Q: How does a small helical binder grip a surface where greasy and aromatic side chains lie among acidic ones? That is the problem at this site on a DUF1795 domain-containing protein from the Bacteroidota/Chlorobiota group.

The target sequence is: MLKKLFFIAIIPAIFSTSIFAQETFTNEAAKVSVTLPAGWIYENTEGGIVVHPSEGGFAVFLQVLSGDDLSASLAAADQELQANYTNLQWGEAVARDVNGMSAITVDGTADGILLTVGVIDCPAPNTTLMVGAWGAPDVIERYANDIMLILGSISPAQ

The starting 74-residue minibinder is: RKIAARILKAHARPLIRALEPLPNDPDGEERREVYRRILERRIRRFKEMIDEDGADEDDEELLRELERALRRFE

Predicted complex (target, then binder):
Amino acid sequence: MLKKLFFIAIIPAIFSTSIFAQETFTNEAAKVSVTLPAGWIYENTEGGIVVHPSEGGFAVFLQVLSGDDLSASLAAADQELQANYTNLQWGEAVARDVNGMSAITVDGTADGILLTVGVIDCPAPNTTLMVGAWGAPDVIERYANDIMLILGSISPAQ
Amino acid sequence: RKIAARILKAHARPLIRALEPLPNDPDGEERREVYRRILERRIRRFKEMIDEDGADEDDEELLRELERALRRFE
Repeated sequence: MLKKLFFIAIIPAIFSTSIFAQETFTNEAAKVSVTLPAGWIYENTEGGIVVHPSEGGFAVFLQVLSGDDLSASLAAADQELQANYTNLQWGEAVARDVNGMSAITVDGTADGILLTVGVIDCPAPNTTLMVGAWGAPDVIERYANDIMLILGSISPAQ
Repeated sequence: RKIAARILKAHARPLIRALEPLPNDPDGEERREVYRRILERRIRRFKEMIDEDGADEDDEELLRELERALRRFE
């Protein structure tokens, strides 16, 4: 008499979707990594990456900057971004911990869009990671969970 | 100045992707007009920076990409 365990063959077929596992990108100079949400792709830039949904219509940038003063880096971002908008207004800056790294984030509005900028103190000396996204409110709401996944995945490498 | 240039470039590339139309997007035309105006300002700012400080080959290529993106509205 042989007991038949019919459960086993059914379950493994469910997980073909794990073949599309999220990619992790590491910046060796800054000693940080980021993990993309499923269905997102990246483009390399000088000192950074742009990540976006494969469907388009939105993107997040990550840019390595020299510096270890997060307030100074954020002030430089504000100054440069003010030149691009007519009515840029920031909310309160928020100090955060991102996987053991000190960070400051700020949300803003300008010209009918929402903006988010963060600056993160990287493990590498004199190195800051700037993260930014912007879009119309409905676009930001559409990708809010993915934005949070990206930010939460930024981690020290090595 | 190097930090400003990196921020300007870093902010520009997401704009190119944000201009791609989304399917079933009822507010898309109004949103794209807002984005078009931001793109024009970004291009103007980038040209000012190039005029003041010069451009390398990567800067020139990015400017061409931005101008191509703007022409999609014409």

A: It has to cover nonpolar surface while leaving charged groups with water or a partner. The binder's first helix lies across the target's strands and beside a target helix, while its second helix reaches the neighboring loops. All structures and binding changes here are computed, not measured. Each trial mutates the best design so far, called the template, and is compared with it.

Q: Is the R17E+Y35F variant a poorer binder than the template?

A: Yes, it is predicted to be poorer. In the template, binder R17 forms a salt bridge with target E43, and binder Y35 hydrogen-bonds to the backbone of target A136. Glutamate reverses the charge and phenylalanine lacks the hydroxyl, so either could hurt, but the variant has no reliable pose to inspect.

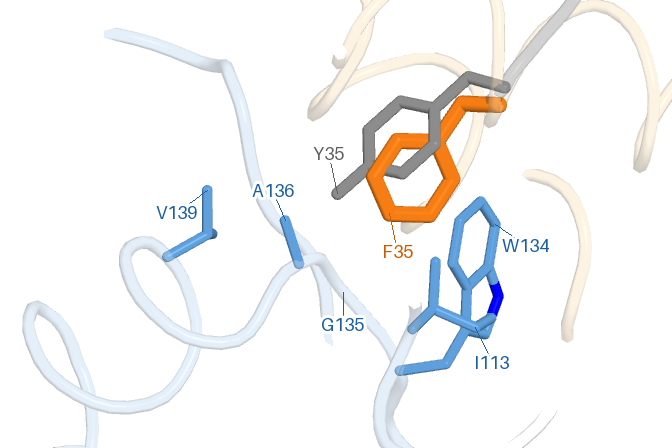
Y35F laid onto the template's pose, with the old side chain gray, the new one orange, and target I113, W134 and A136 blue. Dashes in these pictures mark polar contacts in a single prediction; the discussion ignores those that don't recur across predictions.

Q: Can P21S be regarded as beneficial for engaging the target?

A: No, it is predicted to be detrimental. Binder P21 sits in a loop and only grazes target E55, so its contacts explain little. The variant cannot be placed with confidence; perhaps proline's rigidity helps shape the loop.

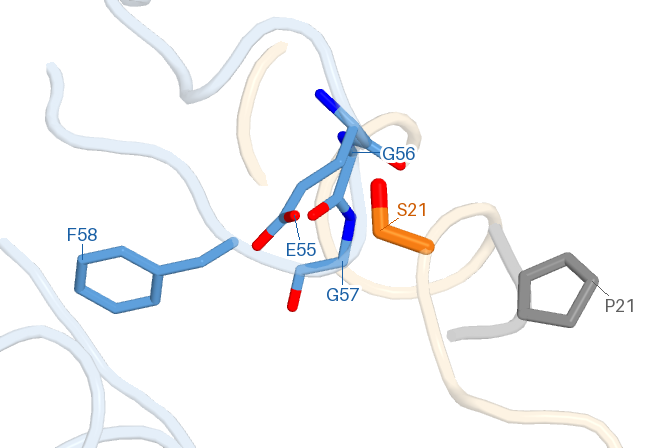
P21S laid onto the template's pose, near target E55, G56, G57 and F58.

Q: Say I7A goes into the binder. Gain, loss, or no real change?

A: A predicted loss. I7, on the binder's first helix, nestles against target A76, A77, E80 and M130. No dependable pose emerges with alanine, which is probably too short to fill that space.

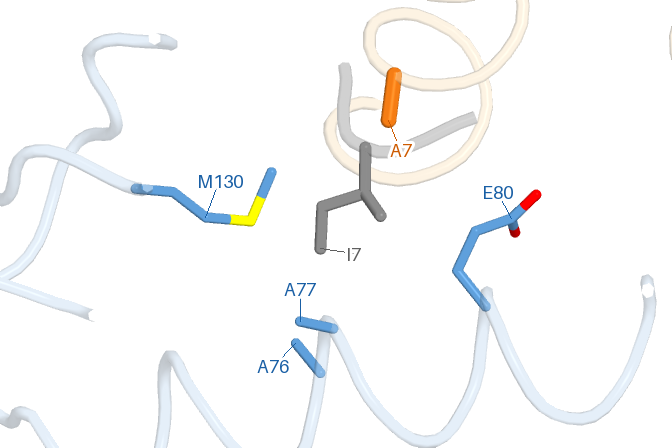
I7A with target A76, A77, E80 and M130.

Q: With L8M+A10T, would the binder hold on more firmly?

A: No, less firmly, by prediction. On the first helix, binder L8 rests against target E80, and binder A10 against target F61 and Q63. Branched threonine may crowd a close fit, but the variant's placement is uncertain and methionine could also be responsible.

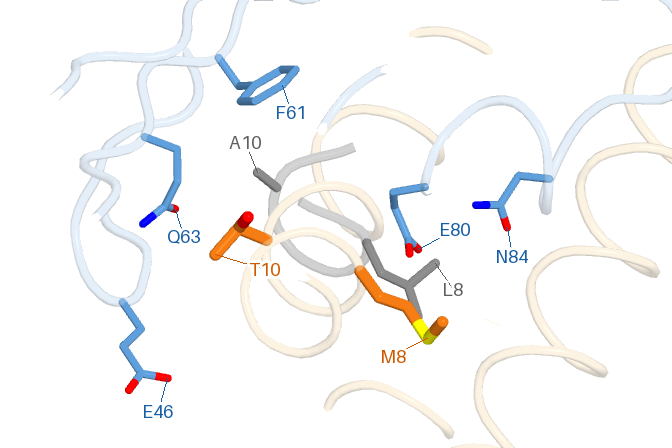
L8M+A10T with target F61, Q63, E80 and N84.

Q: Does M49K cost anything in binding?

A: No, predicted binding holds, and the template stays. M49, on the binder's second helix, has no steady target contact. Lysine forms a salt bridge with target E80 while binder R45 loses its own, which looks like an even trade.

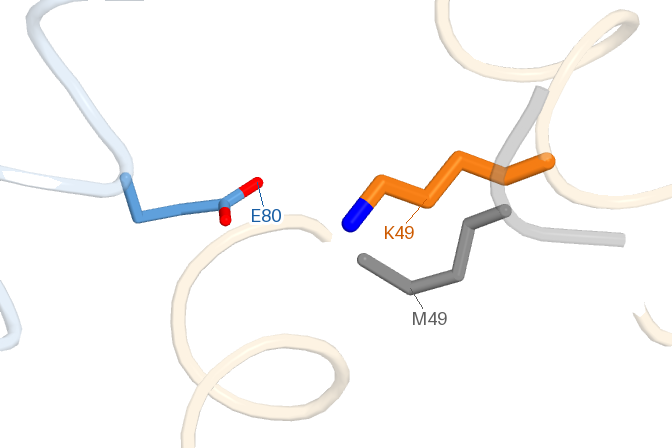
M49K with target E80.

Q: If the binder carries V34Y, does binding get stronger?

A: No, it is expected to weaken. V34, on the binder's second helix, just brushes target D111 and I113. Tyrosine may be too bulky there, though without a trustworthy pose that remains a guess.

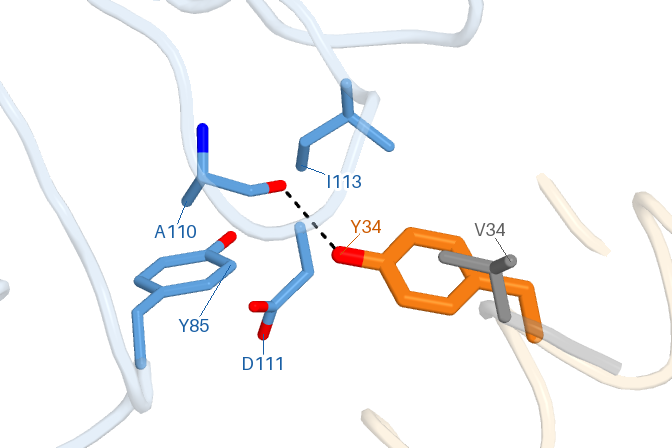
V34Y with target Y85, D111 and I113.

Q: Is R17E+L22I a poorer binder than the template?

A: Yes, poorer in the prediction, with no clear pose. In the template, binder loop residue L22 touches target G57, and binder R17 pairs with target E43. Both trials containing R17E fare worse, which fits repulsion between acids, but neither isolates it.

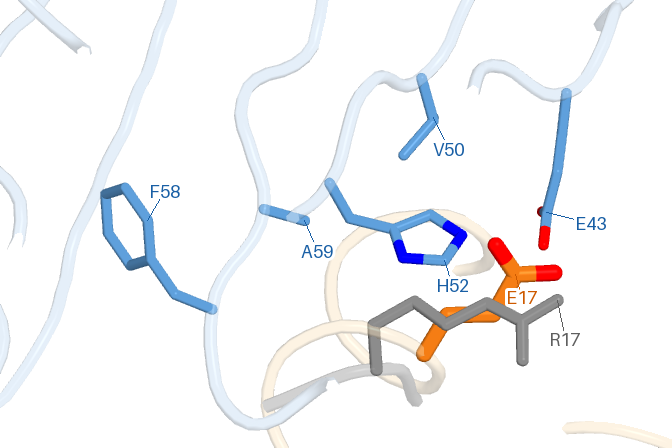
R17E laid onto the template's pose, near target E43, H52 and A59.

Q: Can I7D be counted as beneficial?

A: No, its computed effect is detrimental, and its placement is unresolved. Aspartate would bring a negative charge beside target E80 and the nonpolar A76, A77 and M130. Together with I7A, this suggests that binder position 7 needs hydrophobic bulk.

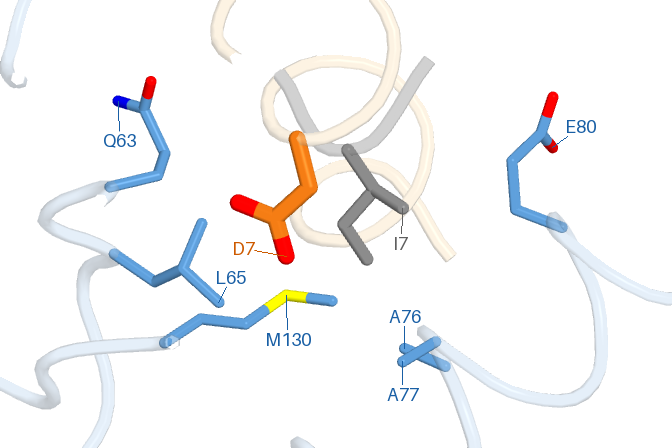
I7D laid onto the template's pose, near target A76, A77, E80 and M130.

Q: Suppose we put in R31K. Gain, loss, or no real change?

A: No real change is predicted, so the template keeps arginine. From the binder's second helix, either side chain lies against target A136 and V139 and forms a salt bridge with target D138. A long, positive side chain seems sufficient.

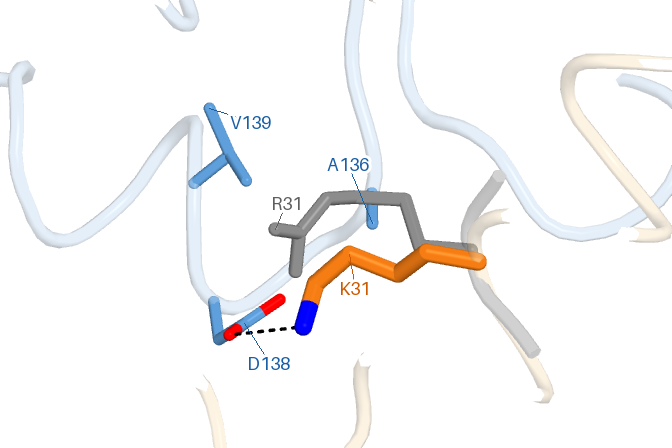
R31K with target A136, D138 and V139.

Q: Would R6L make the binder hold on more firmly?

A: Yes, far more firmly in the prediction, and R6L enters the template. R6, on the binder's first helix, lies against target Q63 and L65. Leucine keeps the L65 contact, and binder P14 now reaches target W134. Plausibly, leucine suits its nonpolar neighbor and avoids the cost of partly burying a charge.

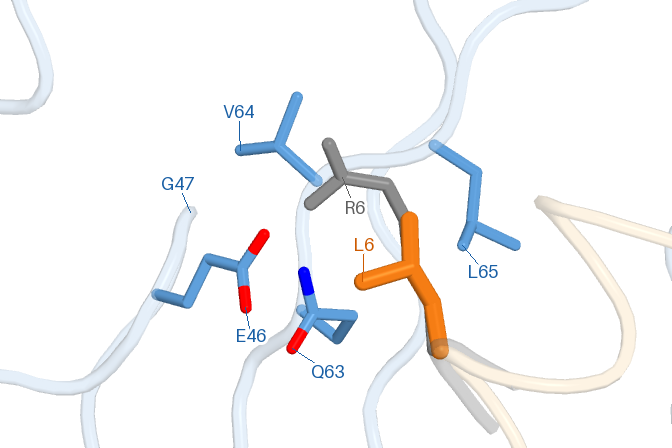
R6L with target Q63, V64 and L65.

Q: Does R31E cost anything?

A: Yes, a great deal of predicted binding is lost, and no reliable pose remains. The mutation replaces the positive partner of target D138 with another acid. Since lysine is tolerated here, charge reversal is the likely cause.

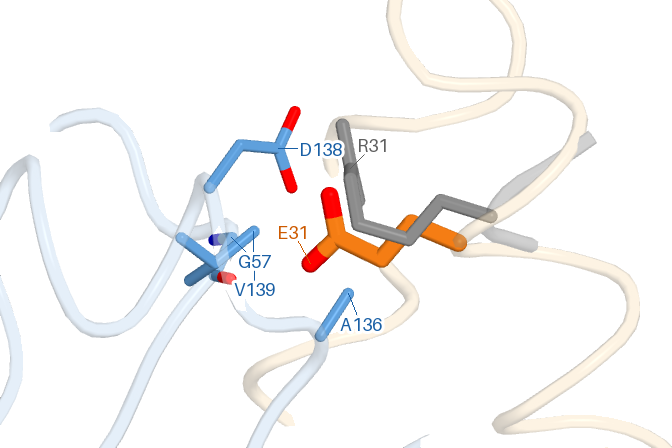
R31E with target A136, D138 and V139.

Q: If the binder carries P14V+R17H, does binding strengthen?

A: Yes, modelled binding strengthens, and both mutations join R6L in the template. Binder V14 keeps proline's contacts with target A59, F61 and W134 and adds V60. Binder H17 hydrogen-bonds to target E43 and H52 and retains the backbone hydrogen bond to target G57. The salt bridge with target E43 passes from binder position 17 to binder R13, although binder K9 loses its bridge to target E46. Removing proline may also steady the first helix, but neither mutation can take the credit alone.

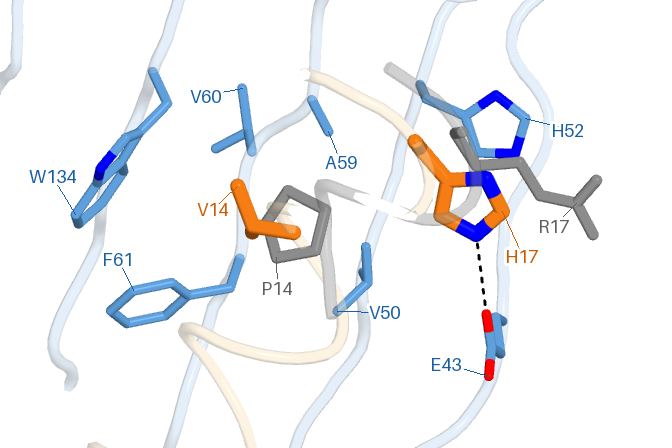
P14V+R17H with target E43, H52, A59, V60, F61 and W134.

Q: Is V34H+I38W a poorer binder than the template?

A: Yes, it is predicted to be far poorer. On the second helix, binder V34 skims target D111, whereas histidine finds no steady partner. Binder I38 touches target Y85 and makes a backbone hydrogen bond to target N84. Tryptophan spreads over target Y85, D111 and I113, but binder positions 38 and 42 both lose their backbone bonds to N84. The extra bulk may displace the helix, though the mutations' effects cannot be separated.

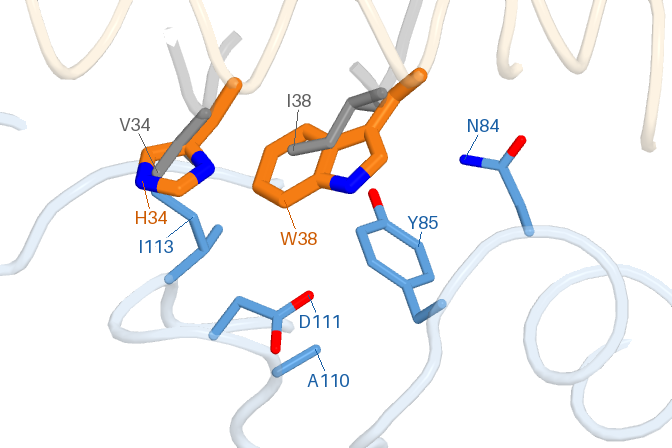
V34H+I38W with target N84, Y85, D111 and I113.

Q: Can A10V be regarded as beneficial?

A: No, it is computed to be detrimental. Binder A10 sits against target F61. Valine also reaches target Q63, but binder V14 loses touch with target V60. A branched side chain may prop the helix away from the strands, which would also fit the trial containing A10T.

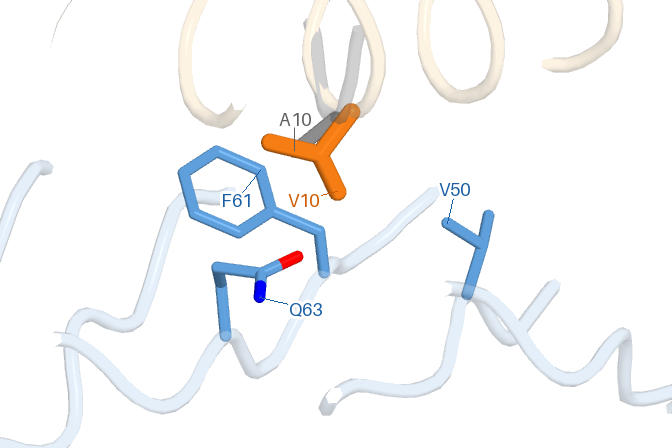
A10V with target V50, F61 and Q63.

Q: Say we introduce A4G. Gain, loss, or no real change?

A: A predicted gain, and A4G is carried forward. Either residue at this spot on the binder's first helix scarcely meets target E80, so local contacts do not explain it. Farther away, binder E20 and L22 gain contacts with target G56 and V139, respectively, perhaps reflecting a small shift in seating.

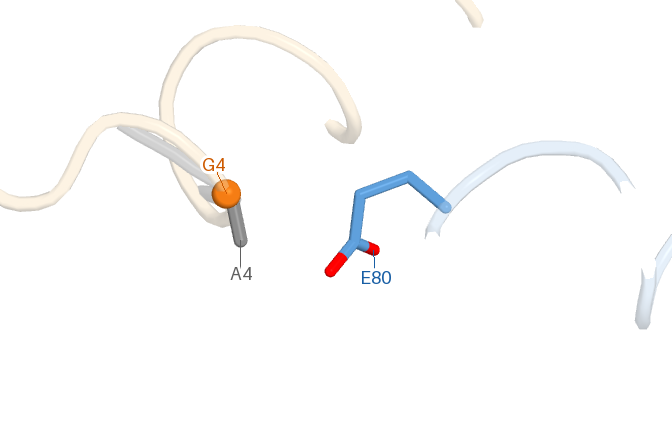
A4G with target E80.

Q: With R36A, would the binder hold on more firmly?

A: No, it is expected to hold less firmly. Neither side chain at this position on the binder's second helix steadily touches the target, so the contacts offer no explanation. Arginine might support the binder's own fold or charge balance.

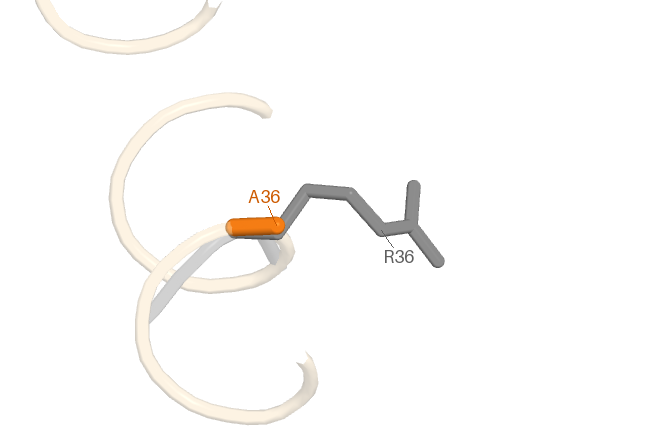
R36A, with no target residue close enough to be drawn.

Q: Does A18K cost anything in binding?

A: Yes, the predicted loss is large. A18, on the binder's first helix, tucks against target F58 and W134. Lysine still touches W134 and hydrogen-bonds to its backbone, but the F58 contact goes, as does the hydrogen bond from binder H17 to target H52. A long, charged side chain probably fits poorly in this aromatic corner.

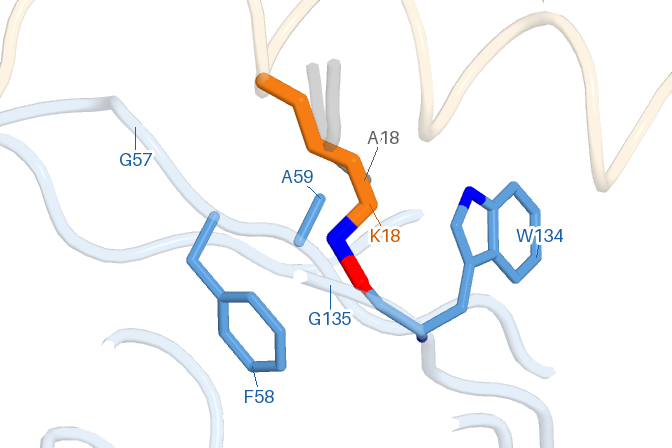
A18K with target F58, A59 and W134.

Q: If the binder carries R31M+R45Q, does binding get stronger?

A: No, modelled binding weakens sharply. Binder R31 and R45 form salt bridges with target D138 and E80, respectively. Methionine instead leans on target I113 and A136, and glutamine hydrogen-bonds to the backbone of target A83. Binder A18 also loses its contacts with target F58 and W134. The neutral contacts apparently cannot replace the charge pairs, though each mutation's share is unknown.

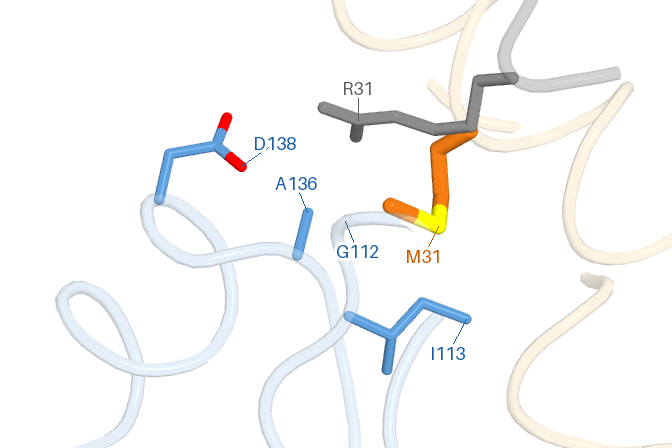
R31M with target I113, A136 and D138.

Q: Which design comes out best overall?

A: The one carrying A4G+R6L+P14V+R17H. It is predicted to bind far better than the start, with a confidently modelled interface.

Its sequence is: RKIGALILKAHARVLIHALEPLPNDPDGEERREVYRRILERRIRRFKEMIDEDGADEDDEELLRELERALRRFE

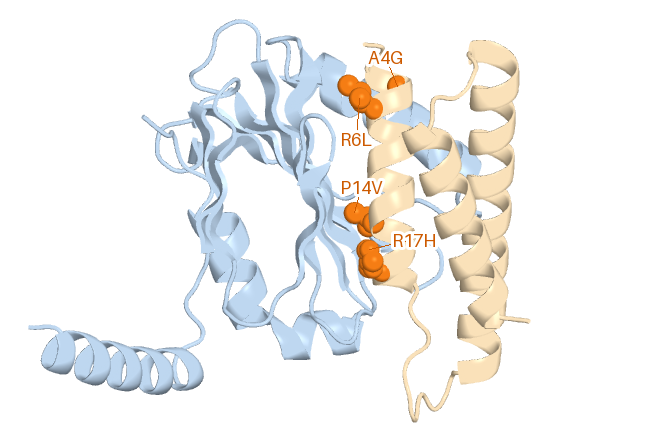
The whole final complex, with the target pale blue, the binder pale orange, and side chains that differ from the start as orange spheres.

Q: What does this target want from a binder?

A: The predictions favor a first helix with a nonpolar face of carefully matched sizes. That means binder L6 against target L65, binder I7 against target A76, A77 and M130, and small alanines at binder positions 10 and 18 against the target's aromatic rings. Binder V14 on the strands and binder H17 beside target H52 are favored as a pair, and glycine at binder position 4 helps for unclear reasons. Binder H11 lies among target L81, Y85 and W134, though no trial tests it.

Around that face, the predictions favor positive partners for the target's acids: arginine or lysine at binder position 31 for D138, binder R45 for E80, and binder R13 for E43. They also favor designs that keep the second helix hydrogen-bonded to target N84.

They disfavor acids at binder positions 7 and 31, and possibly 17, along with shrinking position 7 or adding bulk at 10, 18, 34 and perhaps 38. Binder P21 and R36 appear worth keeping despite little or no contact with the target. A new contact is no guarantee of better predicted binding, especially when existing ones are lost along the way.